Researcher: The target is a SlyX family protein from Myxococcota: MSEATDADTERWLDLEVKLAYQERLIQELDQLVRDFAARLDKAERELEQIKQAMPPPVPLGAINEPPPHY

The starting design is a 91-residue minibinder: LRRLIRRILRYRRSLERLRRRIDRLDRIVRDIEDEDEDEDDKGGDDEKVAARDEYVRELKKIFYKIKKKFQSLLDQNKENDKEIRELRRAA

Structure prediction before any mutation:
């Protein structure tokens, strides 16, 4: 025989729905954090390249060489 | 009841993992910002400094949105904890 009341059952179900939704939100935020970490790493490399471009360039052929297609 | 408690504990561990990642990224962003401030007027090319500042500003904007979303999840977890305590007392 069930001892749970209708009100308790509704509260449990509501909490389970909330938890399922919040688990999805955590997964989405985890993806955003990983995407940001990758973007931050790329930005650090691009900022370093900008720093190197500020001094006089290396000899004329180095930067204008076609990219290697290896 | 016990399954819900285990889900909430796993959920908290995931939140703590996210918090540590966010704190680590926060330090990296702050380190980049500090390097730019040291170079602003002292010897940098103004155009290159402005481009760098724009990159940093955009990163901070994106990261601020991430921190707001995380705070919202923390607030929701507090409400879940409160509701679980009430349900445990009723049981």
């Amino acid at each position: 025989m069930s001892e749970a009341t209708d009100a308790d059952t509704e509260r449990w179900l509501d909490l389970e729905v909330k938890l399922a939704y919040q688990e999805r939100l955590i997964q989405e935020l985890d993806q955003l954090v990983r995407d940001f970490a990758a973007r931050l790493d790329k930005a650090e490399r691009e900022l370093e390249q900008i720093k190197q471009a500020m001094p006089p360039p290396v000899p004329l052929g180095a930067i204008n060489e076609p990219p290697p297609h290896y | 009841l016990r399954r819900l408690i285990r889900r909430i504990l796993r959920y908290r561990r995931s939140l703590e993992r996210l918090r540590r990642r966010i704190d680590r990224l926060d330090r990296i962003v702050r380190d980049i910002e500090d390097e730019d401030e040291d170079e602003d007027d002292k010897g940098g090319d103004d155009e290159k400094v402005a481009a760098r500042d724009e990159y940093v500003r955009e990163l901070k904007k994106i990261f601020y949105k991430i921190k707001k979303k995380f705070q919202s999840l923390l607030d929701q977890n507090k409400e879940n904890d409160k509701e679980i305590r009430e349900l445990r007392r009723a049981a």

How does it sit?

Modeller: Every structure and outcome here is a prediction, not a measurement. The binder lays two helices along a helical stretch of the target, covering a hydrophobic stripe from target Trp12 through Ile26 and Phe36 to Leu47. Alongside, binder Arg7 and Arg21 form salt bridges with target Glu23 and Asp30. Each step changes the best binder so far, the template, and is judged against it.

Researcher: Claim: the variant with p.Leu18Tyr and p.Tyr55Phe and the starting template have about equal predicted binding. True or false?

Modeller: False; it is predicted to bind worse, so the template stays. In the binder's first helix, Leu18 rests against target Leu29, Asp30 and Val33; in its second, Tyr55 only grazes target Glu46. The variant cannot be placed reliably, so crowding by the larger Tyr18 is only a guess.

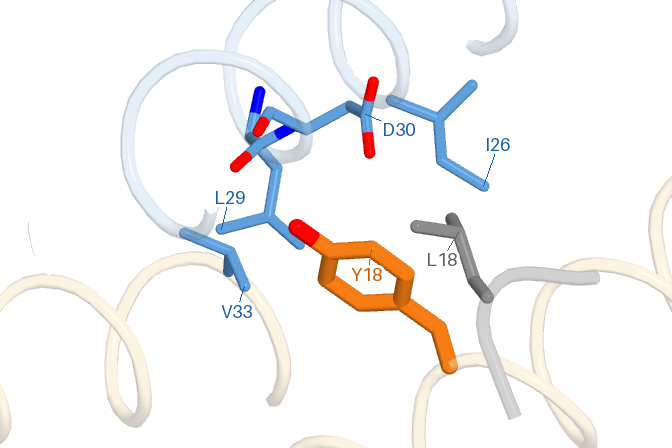
Binder p.Leu18Tyr near target Leu29, Asp30 and Val33, with the old side chain gray, the new one orange and target residues blue. These views use one predicted model apiece and draw its polar contacts as dashes; only those that persist from model to model count as bonds in the text.

Researcher: Should I prioritize p.Ile28Arg when choosing which binders to make?

Modeller: Yes; predicted binding rises, and this becomes the template. On the first helix, arginine keeps isoleucine's contact with target Leu40 and adds salt bridges to target Asp41 and Glu44. Its hydrocarbon stem and positive tip probably suit this border between hydrophobic and acidic surface.

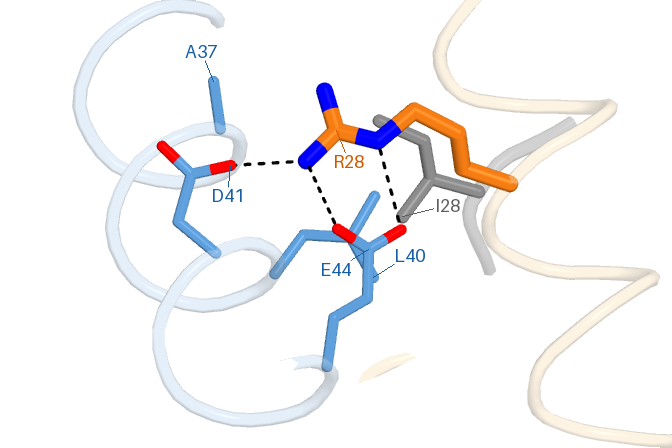
Binder p.Ile28Arg near target Leu40, Asp41 and Glu44, with the old binder laid onto the new pose.

Researcher: Do p.Arg3Pro, p.Ile32Thr and p.Glu35Arg together hurt predicted binding?

Modeller: No, it is essentially unchanged, and the template stays. Binder positions 3 and 35 lose salt bridges to target Glu16 and Lys51 respectively, and Arg35 puts a like charge beside that lysine. Binder Thr32 hardly reaches target Leu40, Glu44 and Leu47, which isoleucine covers. The contacts don't explain this tolerance.

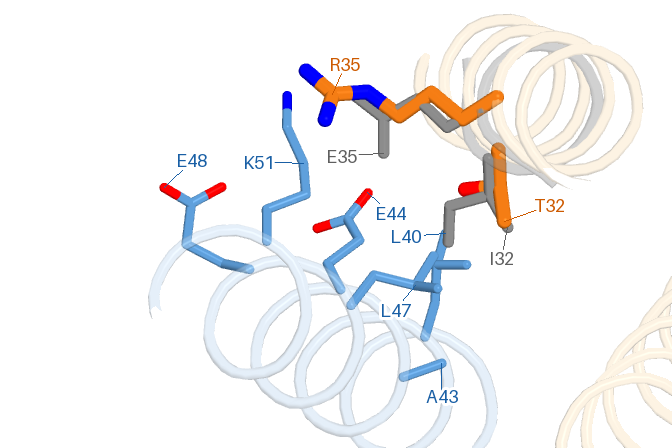
Binder p.Ile32Thr and p.Glu35Arg near target Leu40, Glu44, Leu47 and Lys51.

Researcher: Is the variant with p.Arg28Tyr and p.Glu83Gln worth pursuing?

Modeller: No, it is predicted to bind worse. Binder Tyr28 keeps target Leu40 and hydrogen-bonds to Glu44, but arginine's salt bridges disappear. Binder position 83 trades a bridge to target Lys18 for contact with Leu15. Lost charge pairing is a plausible cause, at either position.

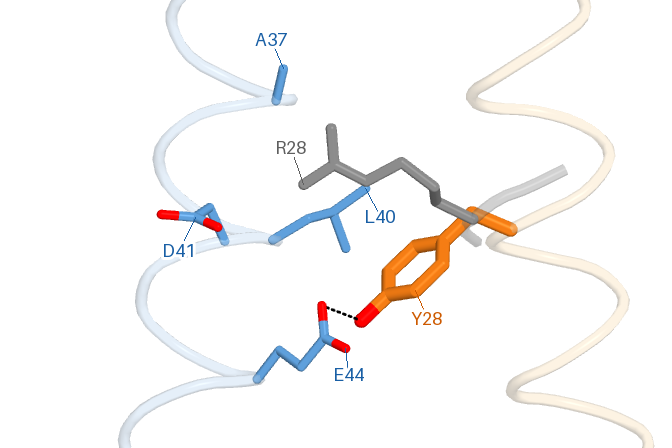
Binder p.Arg28Tyr near target Leu40, Asp41 and Glu44.

Researcher: True or false: p.Leu4Met would cost some predicted binding.

Modeller: False; modelled binding is retained, and the template stays. Near the binder's N-terminus, methionine meets target Trp12, Leu15, Glu16 and Leu19 just as leucine does. These similarly sized hydrophobic side chains seem interchangeable here.

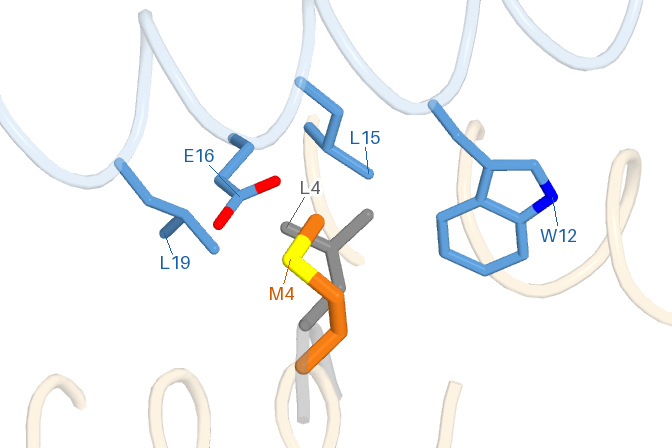
Binder p.Leu4Met near target Trp12, Leu15, Glu16 and Leu19.

Researcher: Claim: with p.Arg21Asn and p.Ile66Tyr, predicted binding about equals the template's. True or false?

Modeller: False; it is predicted to be weaker. The short, neutral Asn21 loses the binder's salt bridge to target Asp30. On the second helix, Tyr66 meets target Leu29, Leu32, Val33 and Phe36 as isoleucine does, but binder Lys69 leaves target Leu32. The lost bridge or the extra bulk could be responsible.

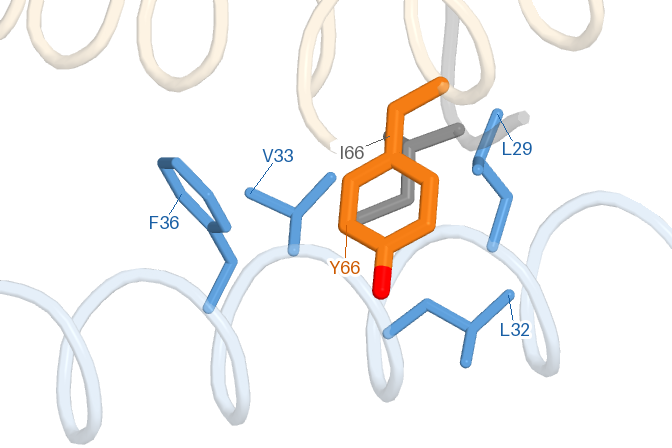
Binder p.Ile66Tyr near target Leu29, Leu32, Val33 and Phe36.

Researcher: Should I prioritize p.Arg52Leu, p.Tyr55Glu and p.Lys69Phe together?

Modeller: Yes; predicted binding rises, and all three second-helix changes enter the template. Binder Leu52 keeps target Leu47 and adds Ala43. Binder Glu55 forms a salt bridge with target Arg39, replacing tyrosine's hydrogen bond to its backbone. Binder Phe69 spreads across target Leu25, Glu28, Leu29 and Leu32, where lysine meets only Leu32.

Broader hydrophobic cover and charge pairing may both help, though no change is isolated. The pose also shifts, taking binder Leu1 and Leu4 off target Trp12.

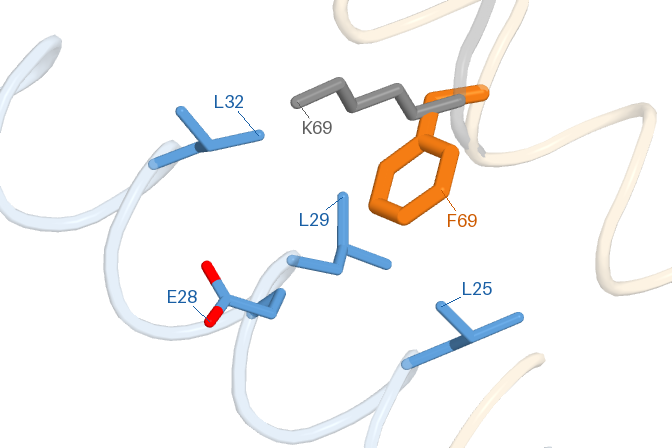
Binder p.Lys69Phe near target Leu25, Glu28, Leu29 and Leu32.

Researcher: Do p.Leu4Asn, p.Leu18Pro and p.Leu25Ala hurt predicted binding?

Modeller: Yes, modelled binding falls sharply. In this pose, binder Leu25 covers target Ala43, Glu44 and Leu47, whereas alanine just brushes Leu47. Binder Pro18 keeps target Phe36 but loses Ala37, and proline, lacking a backbone amide hydrogen, may disrupt the helix. Binder position 4, previously only loosely engaged, settles against target Ile26. Lost packing and helix distortion are likely contributors.

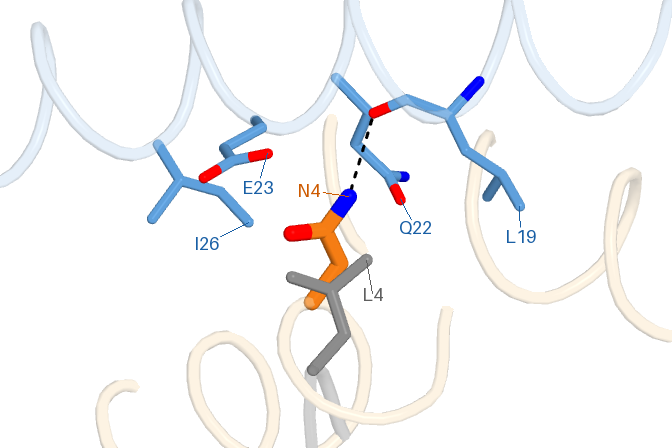
Binder p.Leu4Asn near target Leu19, Gln22, Glu23 and Ile26.

Researcher: Is the variant with p.Leu1Ser and p.Leu25Tyr worth pursuing?

Modeller: Yes, it is predicted to bind better and becomes the template. The pose shifts again: binder position 25 moves from target Ala43, Glu44 and Leu47 to Val33, Phe36 and Ala37, and binder Leu4 regains target Trp12. Binder position 1 makes only glancing contact before and after. The aromatic ring plausibly suits that hydrophobic patch, but the two effects cannot be separated.

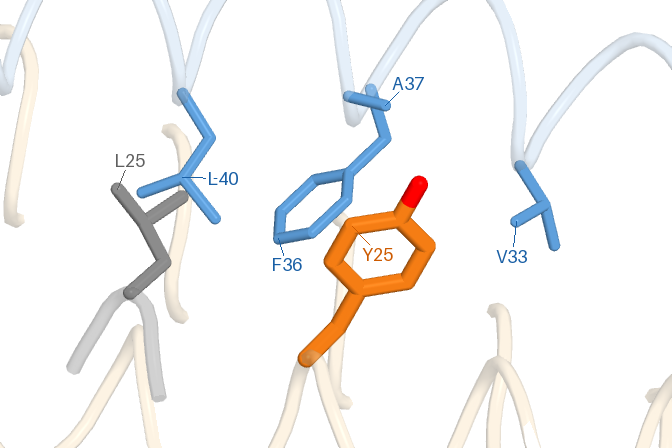
Binder p.Leu25Tyr near target Val33, Phe36 and Ala37, with the old binder laid onto the new pose.

Researcher: True or false: p.Leu59Ala would cost some predicted binding.

Modeller: True, modelled binding drops, so leucine stays. From the second helix, Leu59 reaches target Phe36, Arg39 and Leu40; alanine reaches only Phe36. Its lone methyl group probably leaves a gap in the interface.

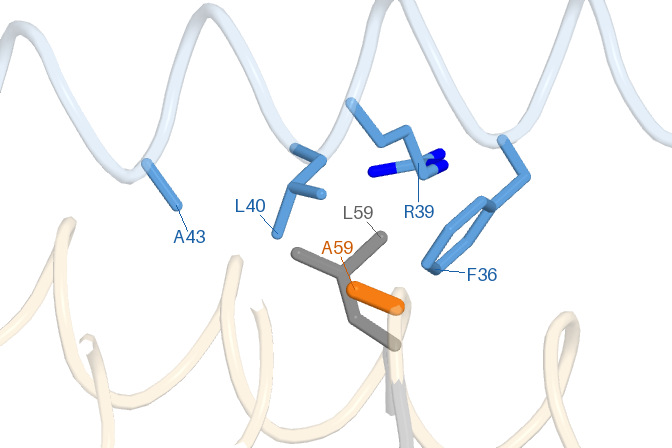
Binder p.Leu59Ala near target Phe36, Arg39 and Leu40.

Researcher: Claim: the variant with p.Ile8Lys, p.Asn80Thr and p.Leu87Thr roughly matches the template in predicted binding. True or false?

Modeller: True, and the template stays. Binder Lys8 still lies against target Leu19, and binder Thr87 against target Arg11 and Trp12. Binder Thr80 loses asparagine's hydrogen bond to target Gln22. Nearby salt bridges rearrange, suggesting an accommodating end of the interface.

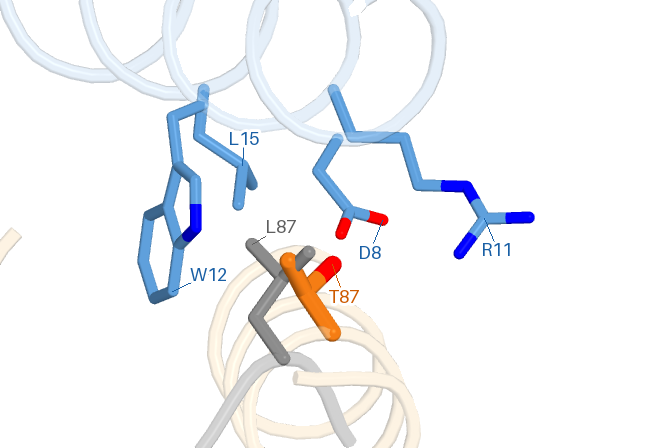
Binder p.Leu87Thr near target Arg11 and Trp12.

Researcher: Should I prioritize p.Leu4Ala with p.Arg7Lys?

Modeller: No particular reason; predicted binding is about level, so neither is kept. Binder Ala4 retains target Trp12 but loses Leu15 and Glu16. Binder Lys7 bridges to target Glu16 but no longer Glu23. Binder Arg10 and Tyr11 pick up that freed glutamate, which may compensate.

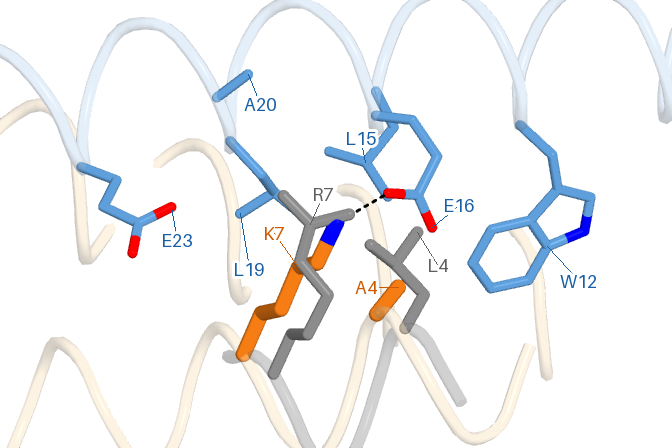
Binder p.Leu4Ala and p.Arg7Lys near target Trp12, Glu16, Leu19 and Glu23.

Researcher: Do p.Glu35Asp and p.Lys48Trp hurt predicted binding?

Modeller: No, it is essentially unchanged, and the template stays. Binder Asp35 preserves the salt bridge to target Lys51. Binder Trp48 adds target Glu46 and Gln49 to lysine's contact with Ile50, but covering those polar residues apparently earns little.

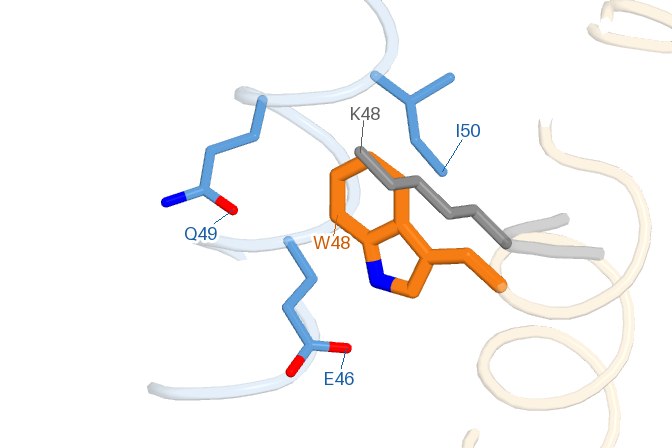
Binder p.Lys48Trp near target Glu46, Gln49 and Ile50.

Researcher: Is the variant with p.Ile32Leu and p.Lys68Ala worth pursuing?

Modeller: Not for predicted binding, which stays about the same. Binder Leu32 keeps target Ala43 and Glu44 while exchanging Leu40 for Leu47. Binder position 68 has no lasting contact with the target either way.

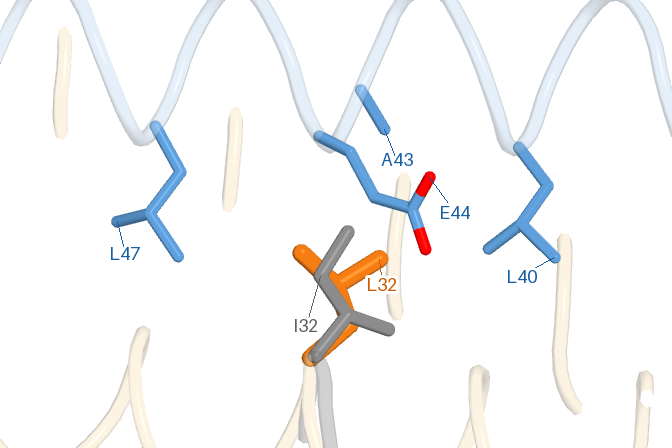
Binder p.Ile32Leu near target Leu40, Ala43, Glu44 and Leu47.

Researcher: True or false: p.Ile32Leu alone would cost some predicted binding.

Modeller: False; modelled binding is retained, and the template stays. The same exchange occurs, and in both steps binder Val29 takes over target Leu40. This suggests that p.Lys68Ala masks neither a gain nor a loss.

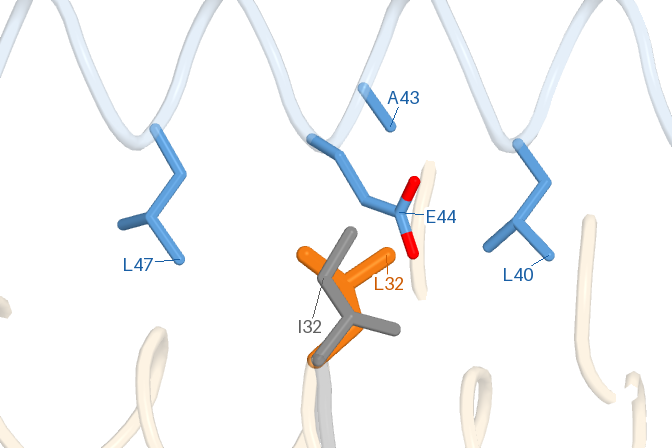
Binder p.Ile32Leu near target Leu40, Ala43, Glu44 and Leu47.

Researcher: Claim: with p.Ile22Val, p.Phe69His and p.Ile84Phe, predicted binding about equals the template's. True or false?

Modeller: False; the variant is predicted to bind far worse. Binder His69 keeps target Leu29 but loses Leu25 and Leu32. Binder Val22 loses a faint contact with target Val33, while binder Phe84 adds target Trp12 to Leu15. A smaller, more polar ring facing leucines is a plausible cause, though the other changes may contribute.

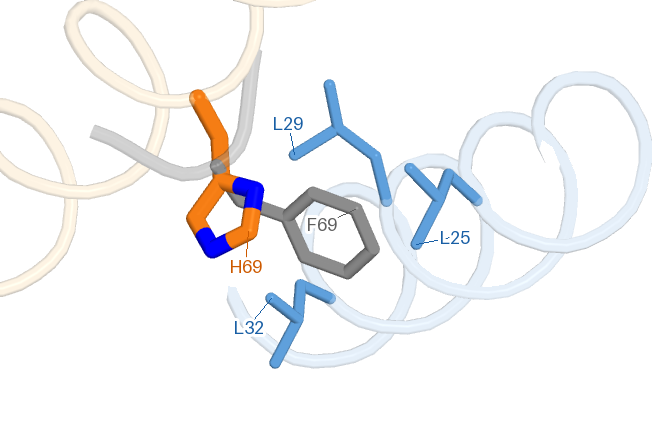
Binder p.Phe69His near target Leu25, Leu29 and Leu32.

Researcher: Which design is best overall?

Modeller: The template carrying p.Leu1Ser, p.Leu25Tyr, p.Ile28Arg, p.Arg52Leu, p.Tyr55Glu and p.Lys69Phe. It is predicted to bind far better than the start, with a confidently modelled interface: SRRLIRRILRYRRSLERLRRRIDRYDRRVRDIEDEDEDEDDKGGDDEKVAALDEEVRELKKIFYKIKKFFQSLLDQNKENDKEIRELRRAA

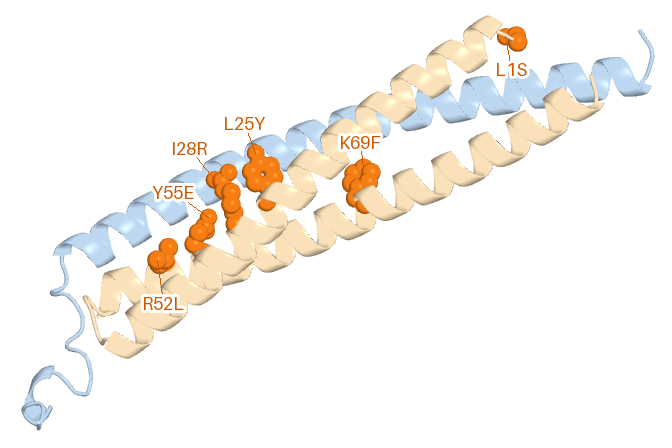
The final complex, target pale blue and binder pale orange, with side chains that differ from the start as orange spheres.

Researcher: What does this target want from a binder?

Modeller: The predictions favor substantial hydrophobic side chains along the stripe from target Leu25 to Leu47. Binder Leu59 has the most direct support. Aromatics at binder positions 25 and 69 and leucine at 52 belong to improved combinations, while binder Leu18 and Ile66 fill out the core.

They also favor complementary charges beside the stripe, most clearly binder Arg28 facing target Asp41 and Glu44. Binder Glu55 opposite target Arg39, and binder Arg21 opposite target Asp30, have support only from grouped changes.

Binder positions 4, 7, 8, 32, 35, 48, 80 and 87 accept some substitutions without predicted gain. The predictions argue against trimming binder Leu59 and, less certainly, against proline or tyrosine at 18, alanine at 25, tyrosine at 66, histidine at 69, or removing the positive charge at 21 or 28.